# Reviewing a minibinder against a bacterial ArsR/SmtB family metalloregulator

This site on a bacterial ArsR/SmtB family transcription factor posed a problem of grip. Beside its helices and a pair of aromatic strand residues ran a long loop rich in glycine and alanine, which offered few large side chains to bury and many polar backbone groups to satisfy.

Target sequence: MQEIARFHKLLSDEARLRILWLLFNRRELCVCDITAVLGITQSKASRHLAALRVAGLVRDRRAGTWMYYGLEKPVEPGPRAALAALKNQLARDPEAGALLARLEGCRGGAAGTLACAPGTAARRPATRKDRT

Starting binder, 87 residues in four helices: QGARYKAYTMARNFKNAAESAGSEELKKLVARYYLRMMKVDKLIDEKLFAREFLRRGRRLIRRFKRIAKRKGLNADAIIKKMEALLQ

All structures and binding outcomes here were computed, and none was checked by experiment.

At the start, the binder's first helix touched target residues including Cys32, Asp33, Cys106 and Tyr68. Its second helix met target Gln42, Thr65 and Trp66, while the loop after its third followed target Leu114 to Ala117. Each mutant was made from the working design, meaning the best binder up to that point.

## Ala17→Glu/Ala31→Asp/Gly72→Phe/Ala77→Lys

These mutations were predicted to strengthen binding, and the mutant became the working design. In the binder's first helix, Ala17 had only touched target Leu114. Glu17 lay along target Gly112 to Leu114, hydrogen bonding to the Thr113 side chain and the backbone of Thr113 and Leu114. A carboxylate suits such a loop because it can accept bonds from exposed amides.

Binder Asp31, in the second helix, turned a marginal contact with target Trp66 into a hydrogen bond. Binder Phe72 kept the loop's backbone bond to target Ala117 and reached target Thr120, while Lys77 gave the binder's fourth helix a contact with target Thr113. Any of these additions could have contributed.

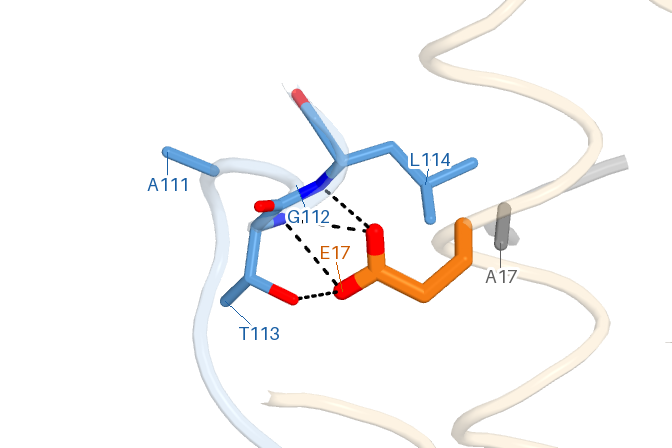
Ala17→Glu, with the old side chain gray, the new one orange and target Ala111 to Leu114 blue. Here and below, any dashes link polar atoms that lie close in one sampled model; the text follows the consensus of the predictions, so the two can differ.

## Gln1→Asp/Ser23→Asn/Leu26→Tyr/Phe72→Leu

Predicted affinity fell sharply, and the mutant could not be placed reliably. Of these binder residues, only Phe72 had made firm contacts, with target Ala117 and Thr120. Losing its ring may have mattered, but the contacts did not explain so large a fall.

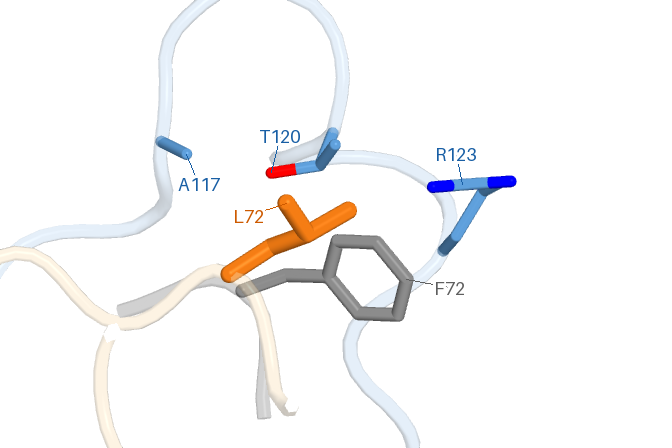
Phe72→Leu overlaid on the earlier pose, near target Ala117, Thr120 and Arg123.

## Leu35→Lys/Leu73→Met

This pair was inferior by the score. In the binder's second helix, Lys35 rested against target Thr65 as leucine had. Binder Leu73 had grazed target Leu114 to Ala117, whereas methionine found no lasting contact. The flexible side chain may have supported the binder's loop less well, although neither mutation was isolated.

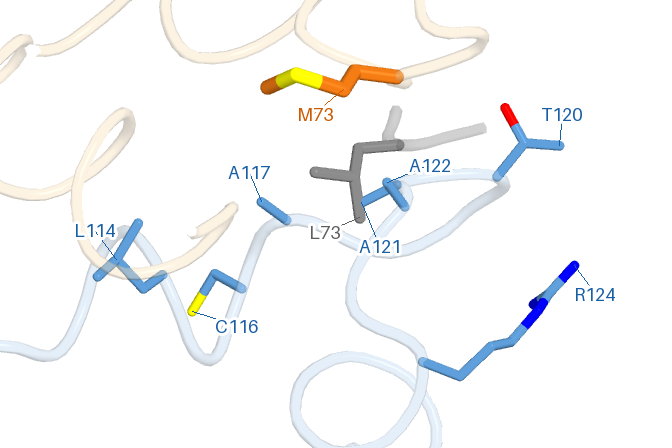
Leu73→Met with target Leu114, Cys116, Ala117 and Thr120.

## Lys15→Met/Glu17→His/Glu19→His/Asp41→Leu

The calculation strongly disfavored this mutant and gave no dependable complex. Binder Lys15 had hydrogen bonded to target Tyr68, binder Glu17 to the target loop, and binder Asp41 to the backbone of target Gln42. Methionine and leucine lack the necessary polar groups, and histidine imitates a carboxylate poorly, so several anchors probably went together.

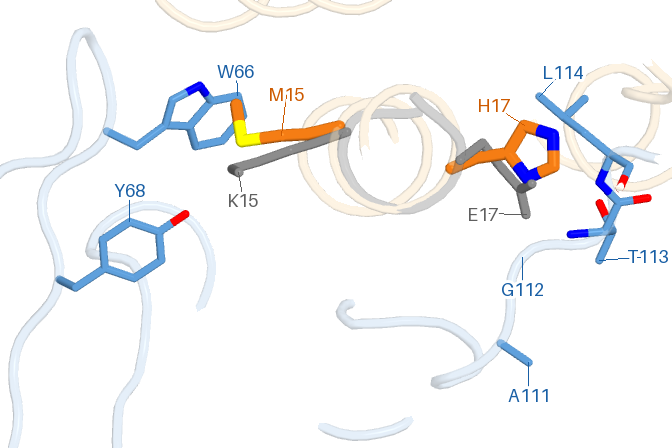
Glu17→His/Lys15→Met on the earlier pose, with target Trp66, Tyr68 and Ala111 to Leu114.

## Lys15→Tyr/Glu19→Ala/Phe72→Lys/Ile78→Val

A large predicted loss followed, with the binding geometry uncertain. Binder Lys15 had lain across target Trp66 while reaching target Tyr68, a combination that a rigid tyrosine might not reproduce. The binder also gave up the ring that had met target Thr120. Its Glu19 and Ile78 had made little or no contact.

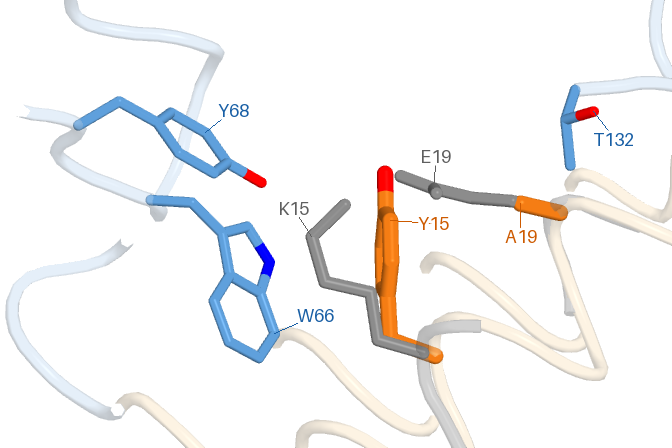
Lys15→Tyr/Glu19→Ala on the earlier pose, with target Trp66, Tyr68 and Thr132.

## Arg4→Lys/Leu73→Val

Both mutations were conservative, yet predicted affinity dropped steeply and no trustworthy pose emerged. Arg4, early in the binder's first helix, had covered target Thr35, Ile40 and Thr41. Lysine retains the charge but lacks the broad guanidinium group, so shape may have mattered. Shortening binder Leu73 could also have unsettled its loop.

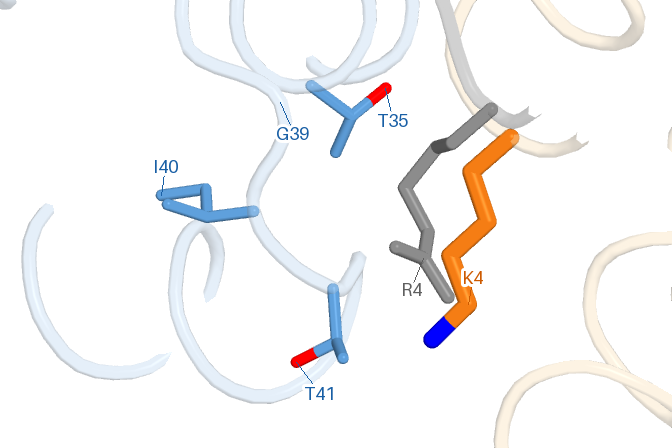
Arg4→Lys beside target Thr35, Gly39, Ile40 and Thr41.

## Arg12→Lys/Lys15→Pro/Glu17→Ala/Ile44→Gly

This combination was predicted to weaken binding severely, and its placement was unresolved. It altered binder Arg12, the salt bridge partner of target Asp33, and removed the side chains bonded to target Tyr68 and Thr113. Proline may also have distorted the binder's first helix, and glycine loosened a binder loop near target Thr41.

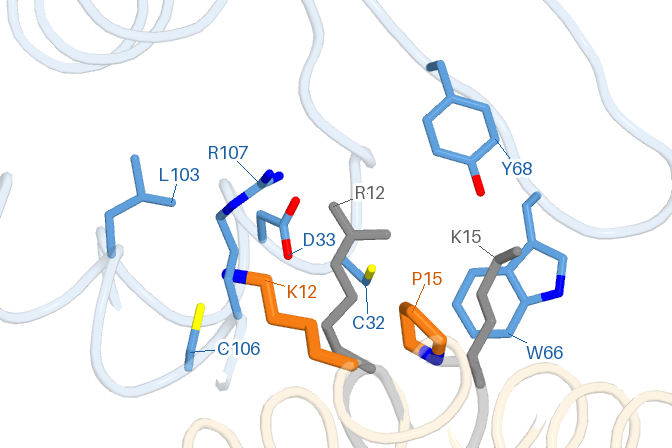
Arg12→Lys/Lys15→Pro on the earlier pose, with target Asp33, Trp66, Tyr68 and Arg107.

## Ala11→Tyr/Glu19→Asn/Gly22→Lys/Asn74→Lys

By the score, this mutant was far inferior, with no reliable interface to inspect. Binder Ala11 had sat at the edge of target Trp66, where tyrosine might be crowded. Binder Asn74 had bonded to target Ala115 through backbone atoms that lysine also has, so that contact offered no clear explanation.

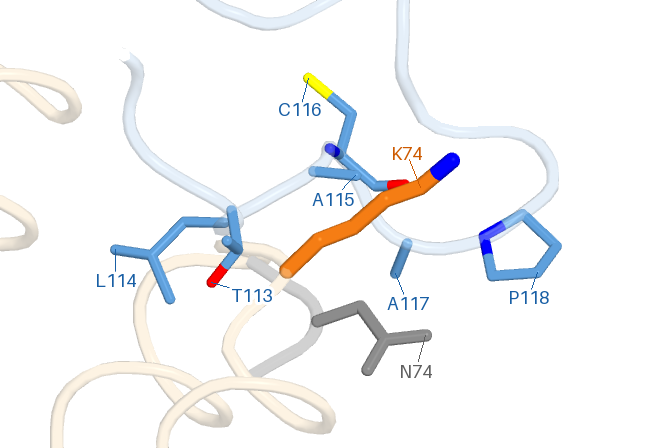
Asn74→Lys on the earlier pose, alongside target Thr113 to Pro118.

## Thr9→Ser/Lys15→Tyr

Predicted binding was much weaker, and the complex was poorly defined. Binder Thr9 had touched target Cys106, and serine offers less nonpolar surface. The binder's Lys15→Tyr again accompanied a large loss, suggesting that lysine better suited target Trp66 and Tyr68, though it was not changed alone.

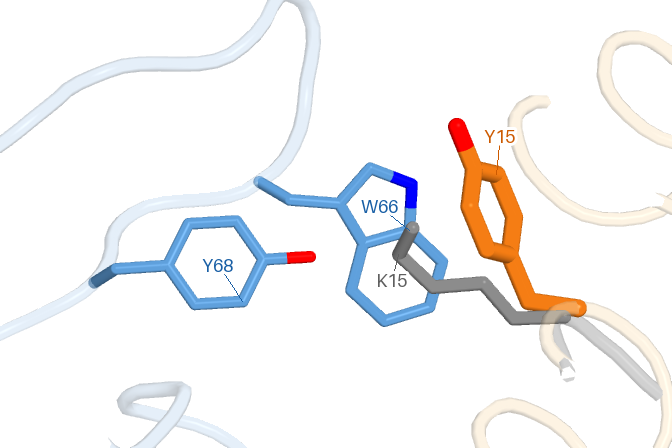
Lys15→Tyr on the earlier pose, beside target Trp66 and Tyr68.

## Asp31→Ile/Phe64→Ile

These isoleucines brought a heavy predicted loss and no credible pose. Binder Asp31 had hydrogen bonded to target Trp66, which an isoleucine side chain cannot do. Phe64, in the binder's third helix, had rested on target Leu114, and a shorter replacement might not reach it.

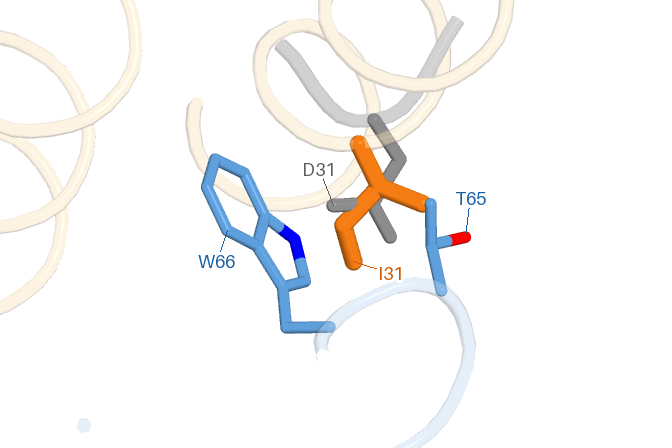
Asp31→Ile on the earlier pose, next to target Thr65 and Trp66.

## Tyr5→Phe/Lys15→Pro/Glu17→Gln/Lys27→Tyr

The mutant was heavily disfavored by the calculation, which could not settle its position. Binder Tyr5 had hydrogen bonded to the backbone of target Arg102 and Cys106, and phenylalanine lacks its hydroxyl. The same binder helix also acquired a proline and lost the charge of Glu17, leaving several plausible causes.

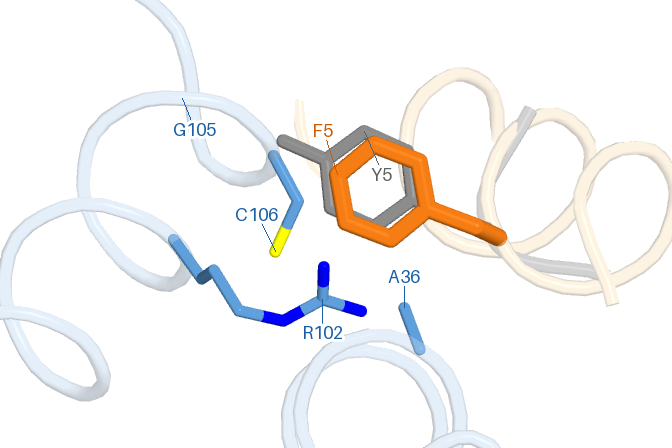
Tyr5→Phe on the earlier pose, with target Ala36, Arg102, Gly105 and Cys106.

## Glu24→Gln/Lys27→Gln/Asp31→Lys/Met38→Phe

Predicted affinity fell greatly with these second-helix mutations, and the new contacts were uncertain. Binder Asp31 had probably accepted its bond from the indole NH of target Trp66, a role lysine cannot fill. Binder Met38 had leaned on target Gln42, where a stiff ring might fit less well.

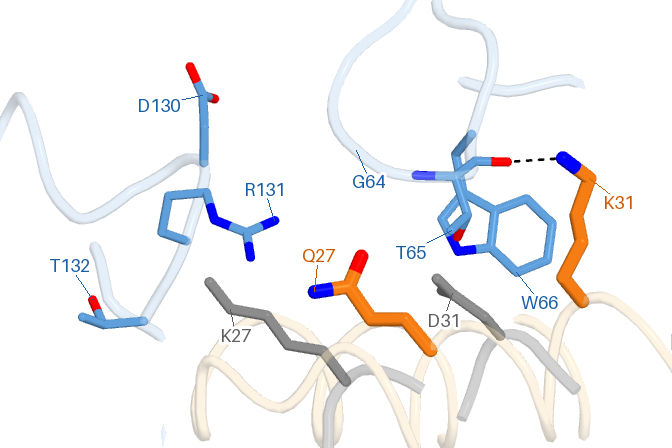
Asp31→Lys/Lys27→Gln with target Gly64 to Trp66 and Asp130 to Thr132.

## Tyr5→Phe/Glu24→Phe

This pair was far inferior by the score. Binder Phe5 still touched target Ala36, Arg102 and Cys106, but tyrosine's hydrogen bonds to the backbone were gone. Binder Glu17 also lost part of its hold on target Gly112 and Thr113. Binder position 24 made no lasting contact before or after, which pointed toward the missing hydroxyl without excluding an indirect effect of Phe24.

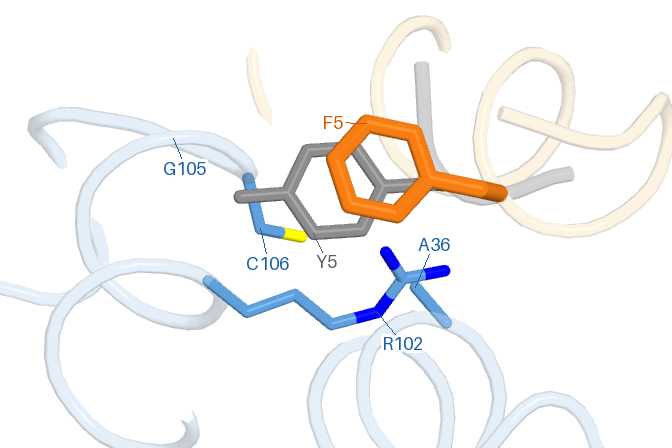
Tyr5→Phe among target Ala36, Arg102, Gly105 and Cys106.

## Tyr5→Phe/Arg12→Lys/Glu24→Lys/Lys81→Glu

The result was a large predicted loss without a dependable pose. The binder lacked both the Tyr5 hydroxyl and the arginine that had paired with target Asp33. Lysine could keep that attraction, but with different reach and geometry. The charge reversals affected binder positions with little or no target contact.

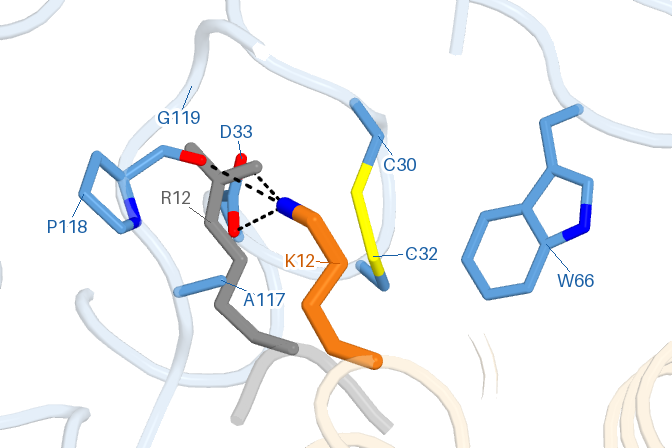
Arg12→Lys with target Cys30, Cys32, Asp33 and Trp66.

## Tyr5→Phe/Lys15→Tyr

Together these mutations were predicted to weaken binding greatly, leaving the interface unresolved. Both altered hydrogen-bonding residues in the binder's first helix, one facing target Arg102 and Cys106, the other target Tyr68. The result agreed with earlier losses but could not separate the two effects.

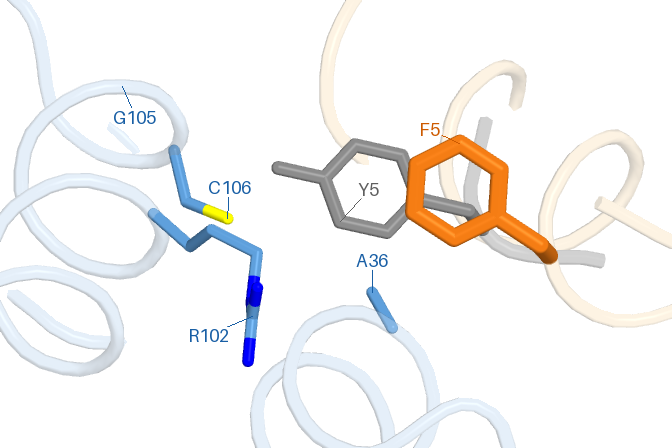
Tyr5→Phe near target Ala36, Arg102, Gly105 and Cys106.

## Ala21→Leu/Phe72→Tyr

Predicted affinity fell, and the binder shifted on the target. Binder Tyr72 kept neither the backbone bond to target Ala117 nor the contact with target Thr120, and binder Leu21 lost alanine's faint contact with target Leu114. Binder Glu17 also stopped bonding to target Thr113. Either larger side chain might have displaced the target loop.

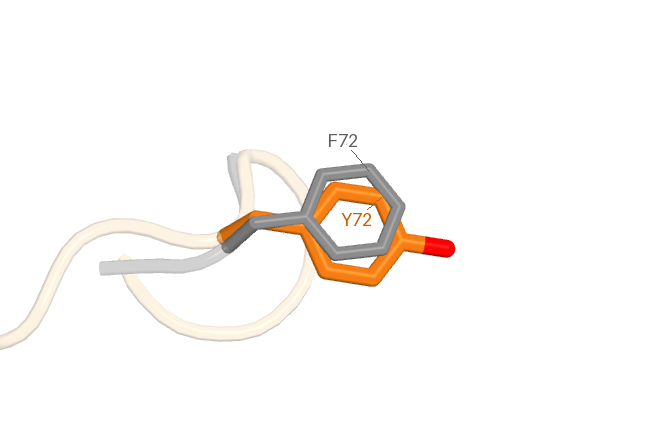
Phe72→Tyr with the old binder overlaid on the new pose and no target residue near enough to draw.

## Ser20→Asp/Gly22→Phe

The calculation strongly disfavored this pair and found no convincing arrangement. Binder Ser20 had only brushed target Gly112, and binder Gly22 had no stable contact, so direct interactions explained little. Glycine may have been needed for the turn after the first helix.

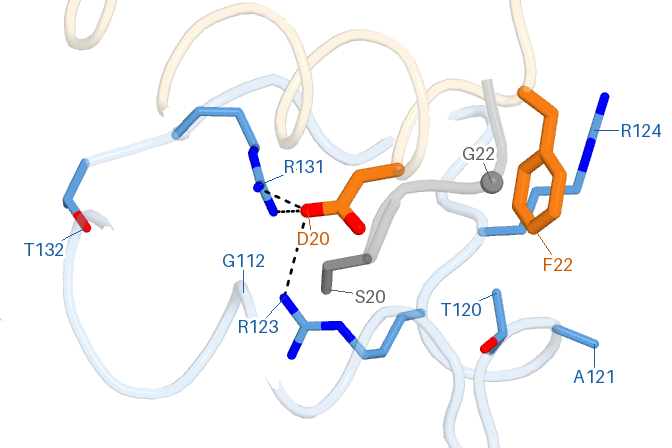
Ser20→Asp/Gly22→Phe with target Gly112, Thr120, Arg123 and Arg124.

## Asn13→Gln/Leu35→Lys

Predicted affinity rose, and both mutations entered the working design. Binder Asn13 had hydrogen bonded to the backbone of target Cys106. Glutamine, longer by a methylene, kept that bond, added one to the backbone of target Gly105, and lay against target Arg107 and Gly108. Binder Arg12 also gained contact with target Cys32.

Binder Lys35 simply retained the contact with target Thr65 and had earlier appeared in an inferior mutant. Gln13 was therefore the likelier contributor, though it was never tested alone.

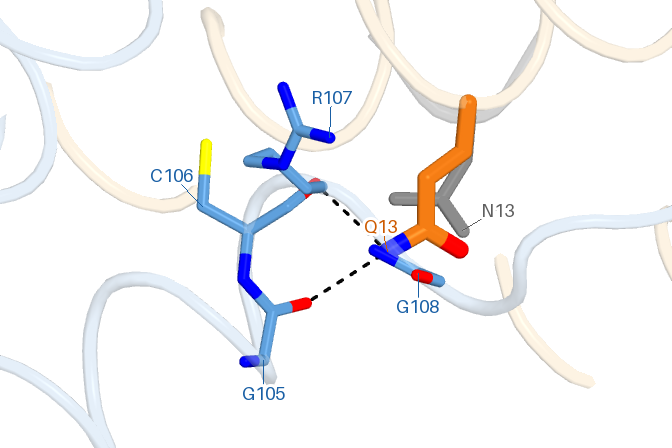
Asn13→Gln beside target Gly105 to Gly108.

## The final design and what the target favored

The best design carried Asn13→Gln/Ala17→Glu/Ala31→Asp/Leu35→Lys/Gly72→Phe/Ala77→Lys. It was far superior to the start by the score, and its interface was predicted with confidence.

Final sequence: QGARYKAYTMARQFKNEAESAGSEELKKLVDRYYKRMMKVDKLIDEKLFAREFLRRGRRLIRRFKRIAKRKFLNADKIIKKMEALLQ

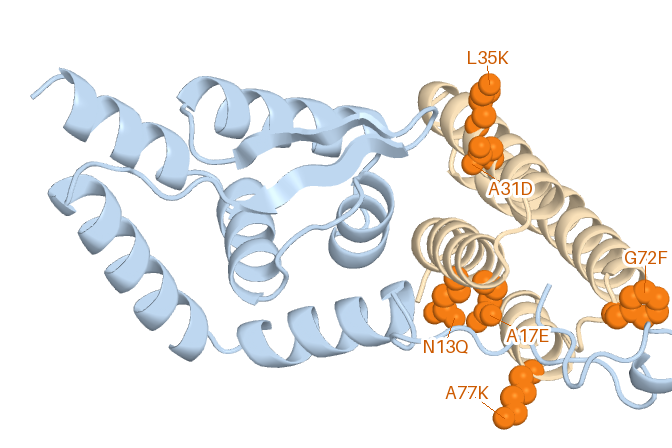
The final complex, with the target pale blue, the binder pale orange and side chains changed from the start as orange spheres.

The predictions favored a first helix whose polar side chains reached the target's backbone: binder Tyr5, Gln13, Asn16 and Glu17 bonded along target Arg102 to Leu114. The same helix supplied a broad Arg4 against target Ile40 and Thr41, a positive Arg12 for target Asp33, and a flexible Lys15 across target Trp66 and Tyr68.

In the second helix, the favored binder surrounded target Trp66 with nonpolar Val30, aromatic Tyr34 and the acceptor Asp31, while its Asp41 bonded to the backbone of target Gln42. Binder Phe64 and Phe72 offered rings to the target loop, and binder positions 72 and 74 paired with its backbone.

The calculation disfavored mutants that removed these polar groups, put proline in the first helix, replaced binder Gly22, or altered binder Phe72 or Leu73. Even conservative swaps accompanied large predicted losses. Because every mutant combined mutations, these preferences remained inferences, best supported where losses recurred, as on replacing binder Tyr5 or Lys15.